# Side chains at the interface of a minibinder and an Omp28-related protein

The starting design was a 79-residue minibinder modelled against the Omp28-related outer membrane protein of Alistipes putredinis, possibly a single domain of it. All structures and effects on binding described here were computed, and none was measured.

Target sequence: MPTWNYDFRTVFESVGTGGITATSIRNQIKSAMEEYPAVCGVKAESELDGQTAKIRATVRFQQAGNYKIACVLTENDIQKTNNETLPVFNHVLRAALTNMEGDPIAPAVAEAGERSFDFEVSLNNGWDSQNCEFVIYVFKEEEDAAFIVNNGAVCPVGGKVDYKYESVE

Starting binder: RFLDDDDNELTLLNFKPMPDKDGNPVFVTATIKLDDEDDTATIVYNDPDPDPSLSPDDVPPGTYVVMDGNDVYGAIKFT

The binder's tail, from Ala75 to Thr79, paired backbone to backbone with the target strand spanning Val11 to Ser14. Binder Leu3, Ile32, Leu34 and Asp36 lay against the target helix around Ile25 and Arg26. Binder Phe15 covered target Met100, Glu101, Tyr137 and Phe139, while binder Thr29 hydrogen-bonded to the backbone of target His91. Substitutions below always refer to the binder.

## Trial 1: F27L + I32K

Think of F27L + I32K as a large downgrade to predicted binding. Loop residue Phe27 had rested on target Met100, and strand residue Ile32 on target Ile25. The variant had no reliable pose, so its contacts were unknown. Placing a charge against hydrophobic Ile25 may have been costly, although the smaller Leu27 could also have contributed.

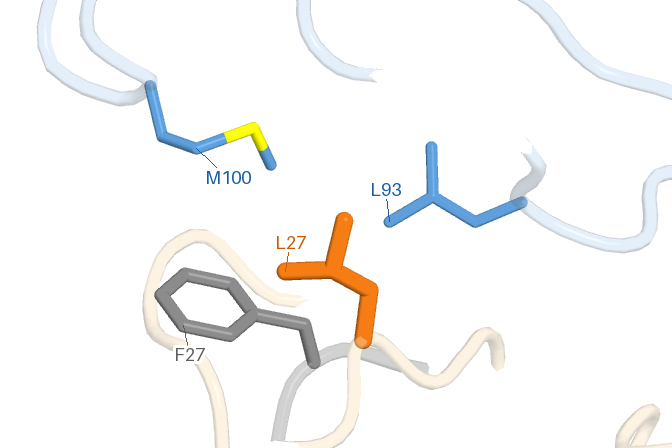
F27L near target Leu93 and Met100, with the variant laid onto the earlier pose, the old side chain gray, the new one orange and target residues blue. Each close-up shows one of several predicted models, with close polar atoms joined by dashes; the discussion ignores those that don't recur across predictions.

## Trial 2: D4E + T29I + F78M

With D4E + T29I + F78M in the sequence, predicted affinity was lower, and the binder could not be placed with confidence. Previously, Asp4 had made a backbone hydrogen bond to target Arg26, Thr29 had bonded to target His91, and Phe78 had touched target Ser14 and Ile20. Isoleucine lacks threonine's hydroxyl and methionine lacks a ring, so either loss might have mattered.

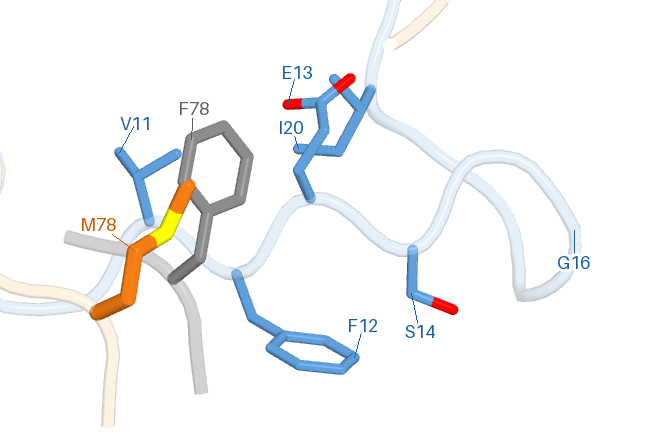
F78M with target Val11 to Ser14, Gly16 and Ile20.

## Trial 3: P48F + N70D

The P48F + N70D variant was predicted to bind about as tightly as the best design so far. Pro48 had nestled against target Ile78, Phe89 and Val92, whereas Phe48 found no lasting partner. Asn70's backbone bond to target Lys164 gave way to an aspartate near the like-charged target Glu133. New contacts elsewhere, with target Leu93 and Leu86, may have offset these costs.

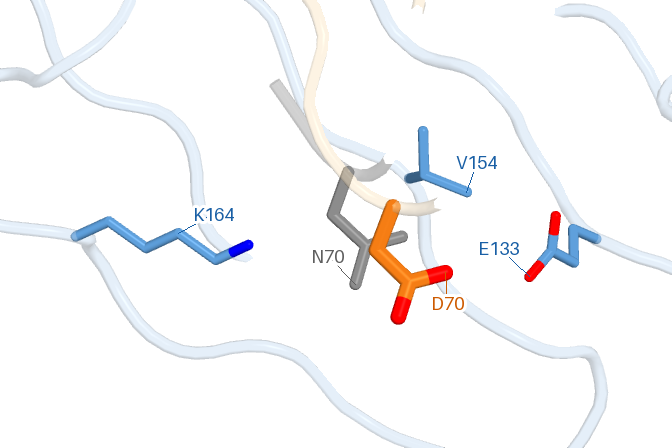
N70D with target Glu133, Val154 and Lys164.

## Trial 4: T11Q + K77L

T11Q + K77L left modelled binding essentially unaffected. Gln11 lay against target His91, as threonine had. Lys77 had paired with the target strand and formed a salt bridge to its Glu13, but Leu77 only grazed target Arg9 and Val11. Binder Thr79 also lost its bonds to target Ser14. The contacts did not explain why these losses cost so little.

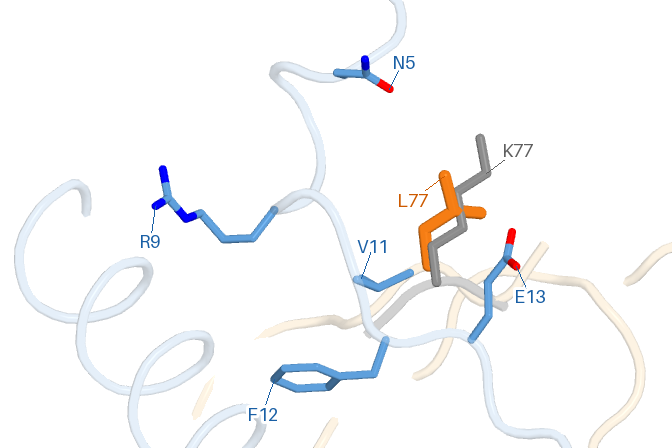
K77L with target Asn5, Arg9 and Val11 to Glu13.

## Trial 5: R1K + F15M + P48S

The R1K + F15M + P48S form was predicted to perform on a par with the best design so far. Lys1 did not keep arginine's salt bridge to target Glu166, Met15 retained only target Phe139 from the patch phenylalanine had covered, and Ser48 made no persistent contact. The original side chains thus seemed dispensable in this pose, and the starting design remained the reference.

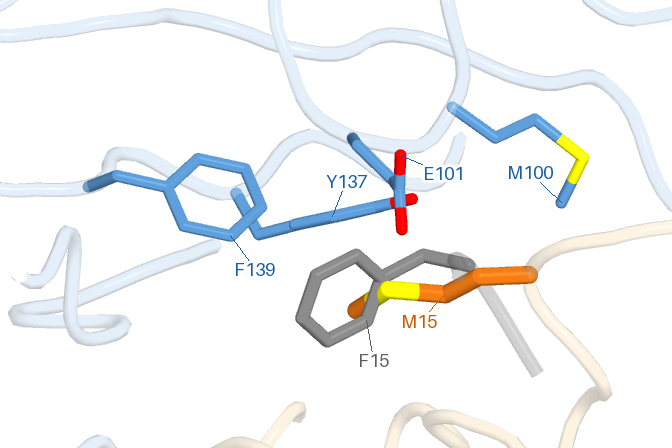
F15M with target Met100, Glu101, Tyr137 and Phe139.

## Trial 6: D36V + T40W + F78Y

D36V + T40W + F78Y amounted to a downgrade in predicted binding, with no dependable pose. Valine could not reproduce Asp36's salt bridge to target Arg26. Tryptophan added bulk where Thr40 had only brushed target Thr21 and Ala22, and Tyr78 added a hydroxyl to a ring that had met target Ile20. Any of these could have been responsible.

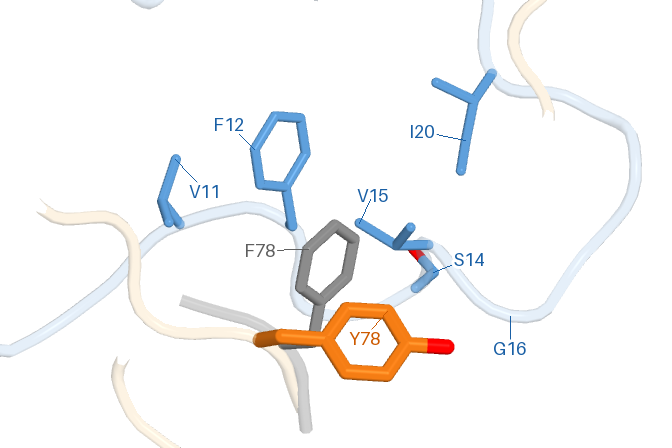
F78Y with target Val11, Phe12, Ser14 to Gly16 and Ile20.

## Trial 7: L3F + D39E + P48E

Once L3F + D39E + P48E was introduced, expected affinity fell sharply and the pose became uncertain. Leu3 had leaned on target Arg26, and Pro48 on a hydrophobic patch. Asp39 had hydrogen-bonded to the backbone of target Ala22 and Thr23. Such bonds near the start of a helix depend on reach, so the longer glutamate may have fitted poorly, though it was not tested alone.

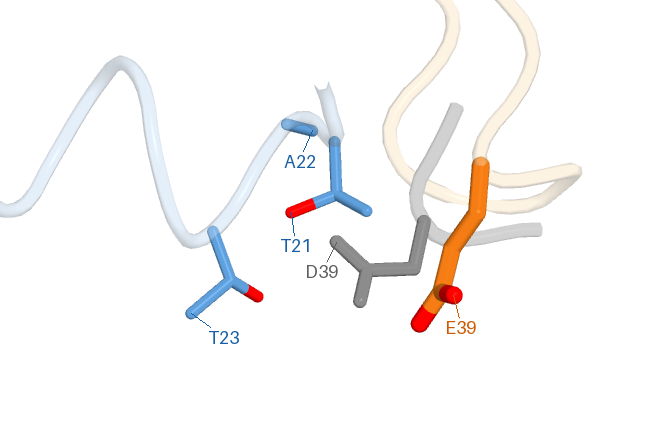
D39E with target Thr21, Ala22 and Thr23, the variant laid onto the earlier pose.

## Trial 8: L3F + F15L + D47V

The L3F + F15L + D47V variant was predicted to bind more tightly, and became the best design so far. Phe3 extended leucine's contact with target Arg26 to Ile29 and Met33, a nonpolar helix surface suited to a ring. Leu15 kept target Tyr137 and Phe139. Asp47 had scarcely reached target Phe89, whereas Val47 packed against target Val11.

The pose shifted as well. Binder Ile43 now paired with the backbone of target Ser14, which the tail had bonded in the starting design. Valine's preference for strands may have encouraged this arrangement, but the gain belonged to the whole set.

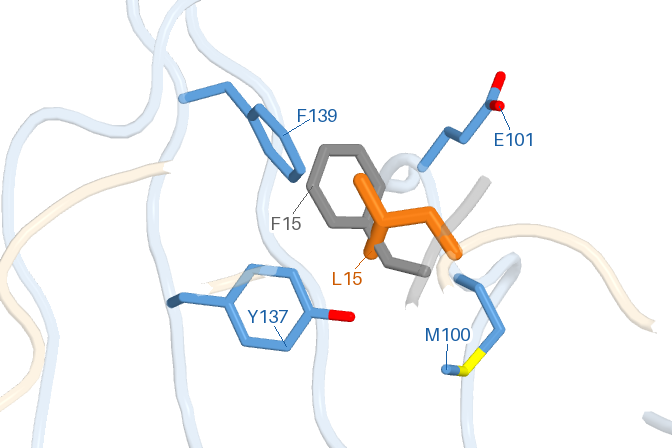
F15L with target Met100, Glu101, Tyr137 and Phe139.

## Trial 9: N46D + S55P

N46D + S55P diminished modelled binding and was not kept. Asp46 lay against target Phe89, where asparagine had met Phe8, and Pro55 lost serine's faint touch on target Phe12. The binder moved, and its Ile43 no longer paired with target Ser14. A charge among aromatic residues or a stiffer loop might have unsettled that pairing.

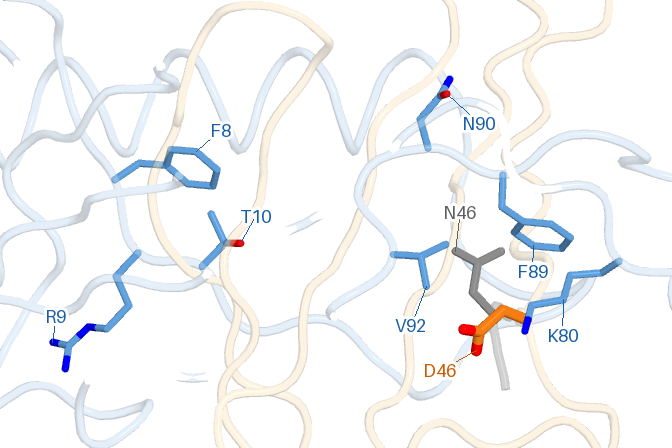
N46D with target Phe8 to Thr10, Lys80, Phe89, Asn90 and Val92.

## Trial 10: F2K + V26A + N70D

The F2K + V26A + N70D form performed better in the prediction and became the best design so far. Position 2 remained marginal, and Ala26 kept valine's contact with target Tyr6. Asn70 had only skimmed target Ala153 and Val154. Asp70 paired with Val154's backbone, touched target Val161 and formed a salt bridge to target Lys164.

In trial 3, the same aspartate had sat near target Glu133. Its value therefore probably depended on the pose, though neither trial isolated it.

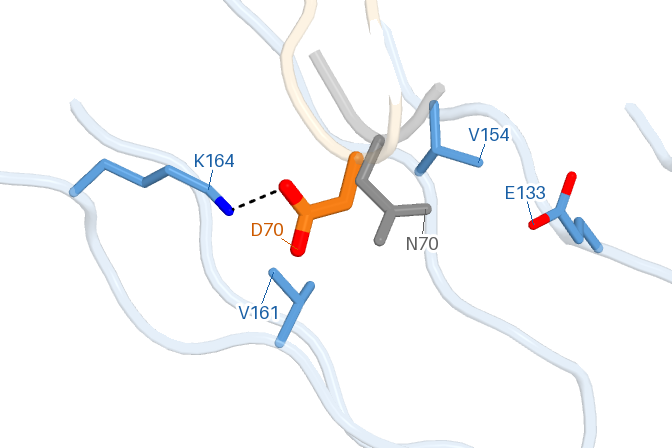
N70D with target Glu133, Val154, Val161 and Lys164.

## Trial 11: L34V + Y73F

Think of L34V + Y73F as a severe setback for predicted binding. Leu34 had spanned target Ala22, Ile25 and Arg26, but the shorter valine reached only Ala22. Tyr73 had covered target Ile29 and Met33, while Phe73 made only glancing contacts. The pose shifted, bringing binder Asp70 near target Glu133. Thinner packing along the helix was a plausible cause.

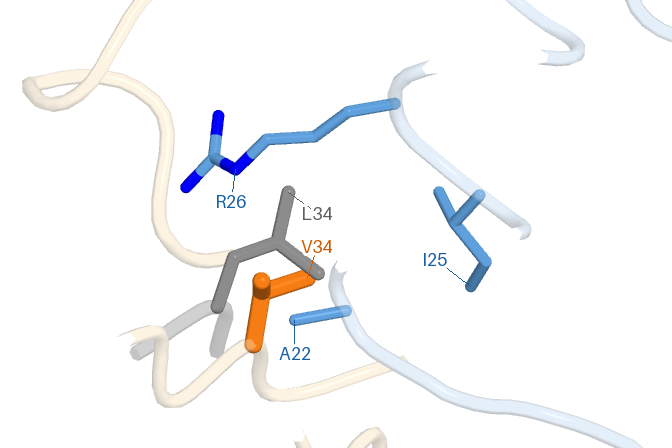
L34V with target Ala22, Ile25 and Arg26.

## Trial 12: V44S + Y73L

With V44S + Y73L in place, predicted affinity was higher, and this became the best design so far. Val44 had merely rested against target Glu13, whereas Ser44 hydrogen-bonded to it, a natural match for a carboxylate. Leu73 kept target Ile29 and Met33, suggesting that the site did not require a ring. Binder Arg1 also gained contacts with target Ala38 and Asn150, and binder Val59 with target Ile20.

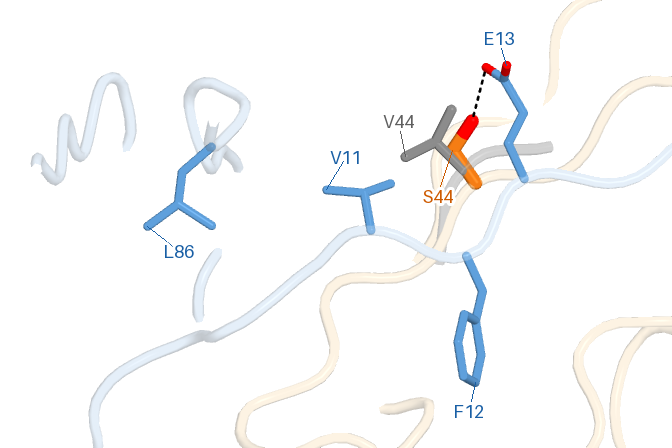
V44S with target Val11 to Glu13 and Leu86.

## Trial 13: D4K + F27Y + A75Q

The D4K + F27Y + A75Q variant was expected to bind less tightly than the best design so far. Position 4 still hardly touched target Arg26. Tyr27 reached target Phe12, where phenylalanine had lacked a steady partner, and Gln75 added a backbone hydrogen bond to alanine's contact with target Val149. However, binder Ile32 left target Ile25, and binder Asp70 lost its pairing with target Val154. These losses may have outweighed the local gains.

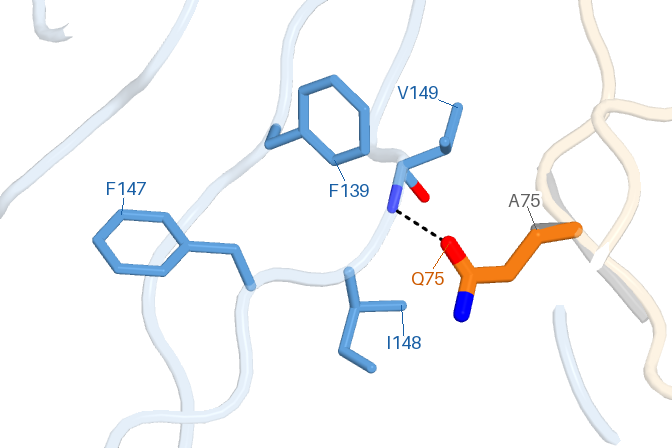
A75Q with target Phe139 and Phe147 to Val149.

## Trial 14: R1L + I43L + F78L

R1L + I43L + F78L greatly weakened modelled binding. Arg1 had touched target Met33, Ala38 and Asn151 and bonded to the backbone of target Tyr36 and Asn150. Leucine, with no side-chain donors, kept only Met33. Leu43 lost the pairing with target Ser14, and Leu78 lost phenylalanine's hold on target Ile20 and Ile25. Since the pose also moved, no single cause could be assigned.

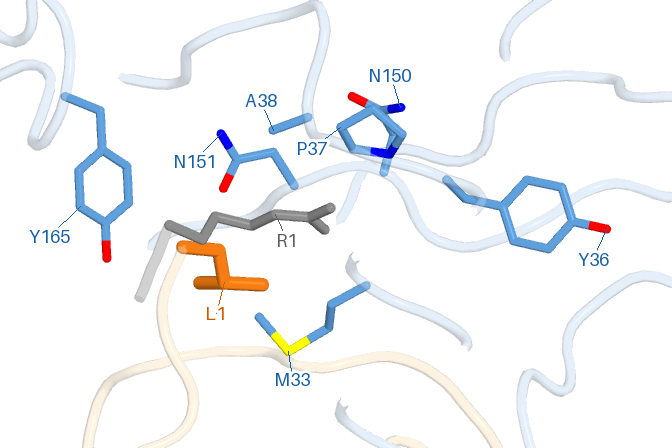
R1L with target Met33, Tyr36 to Ala38, Asn150, Asn151 and Tyr165.

## Trial 15: T29V + S44Y + F78W

The T29V + S44Y + F78W form was predicted to perform far worse than the best design so far. Valine resembles threonine in shape but lacks its hydroxyl, and Val29 lost the bond to target His91. Tyr44 traded serine's bond to target Glu13 for packing on Glu13, Thr85 and Leu86. Trp78 kept target Ile20 and Ile25, but binder Ile32 and Val59 lost their contacts there, perhaps crowded by the larger ring.

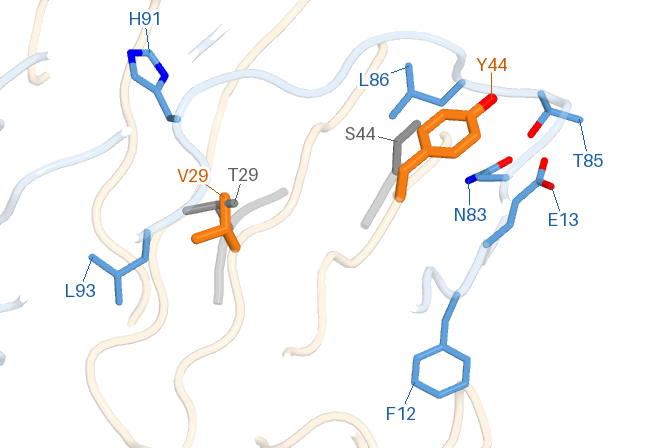
S44Y and T29V with target Phe12, Glu13, Asn83, Thr85, Leu86, His91 and Leu93.

## Trial 16: T31S + V47I + I76S

T31S + V47I + I76S was a large downgrade to predicted binding. Position 31 stayed at the fringe of target His91. Val47 had paired with target Thr10 and packed against target Phe12, but Ile47 only brushed target Arg9 and Thr10. Ser76 hydrogen-bonded to target Gln28 while giving up isoleucine's packing on Gln28 and Ile29. Binder Ile32 and Leu73 also lost helix contacts, so both the strand and the helix surfaces may have suffered.

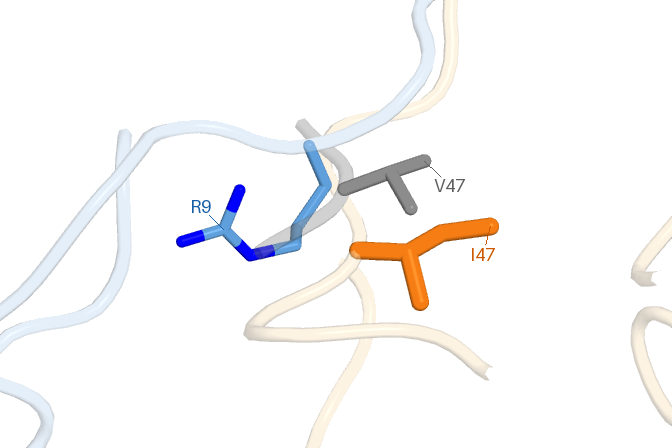
V47I near target Arg9, with the old binder laid onto the new pose.

## The final design

The best design overall came from trial 12 and carried F2K + L3F + F15L + V26A + V44S + D47V + N70D + Y73L. It had a confidently modelled interface and far better predicted binding than the start.

Final binder: RKFDDDDNELTLLNLKPMPDKDGNPAFVTATIKLDDEDDTATISYNVPDPDPSLSPDDVPPGTYVVMDGDDVLGAIKFT

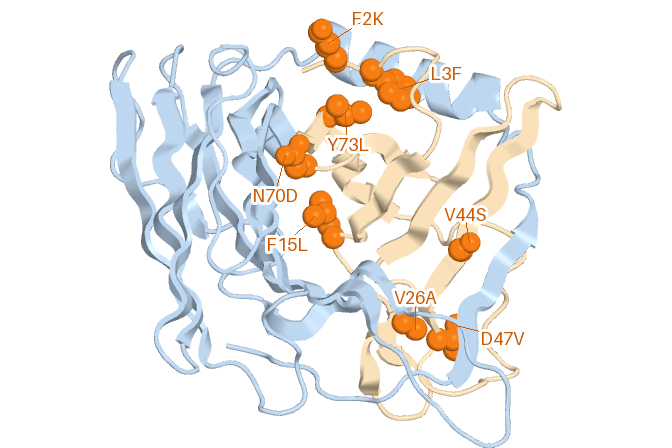
The whole final complex, with the target pale blue, the binder pale orange and the side chains that differ from the start as orange spheres.

## What this target wants from a binder

The predictions favor a binder strand paired with target Thr10 to Gly16, through binder Ala41, Ile43, Tyr45 and Val47, with a small hydrogen-bonding side chain at position 44 facing target Glu13. They also favor hydrophobic cover over target Ile20, Ile25, Ile29 and Met33, supplied by binder Phe3, Ile32, Leu34, Leu73, Ile76 and Phe78. Leucine at binder position 15 sufficed for target Tyr137 and Phe139.

Around this packing, the models favor well-placed polar groups: binder Thr29 at target His91, Asp36 at target Arg26, Asp39 at the start of the target helix, Asp70 at target Lys164, and Arg1 at the backbone of target Tyr36 and Asn150.

The predictions argue against charged or shortened side chains at binder positions 32, 34 and 76, removing the hydroxyl at 29, replacing Phe78, and trading strand pairing for extra local contacts. Because every trial combined substitutions, each of these preferences remains an inference.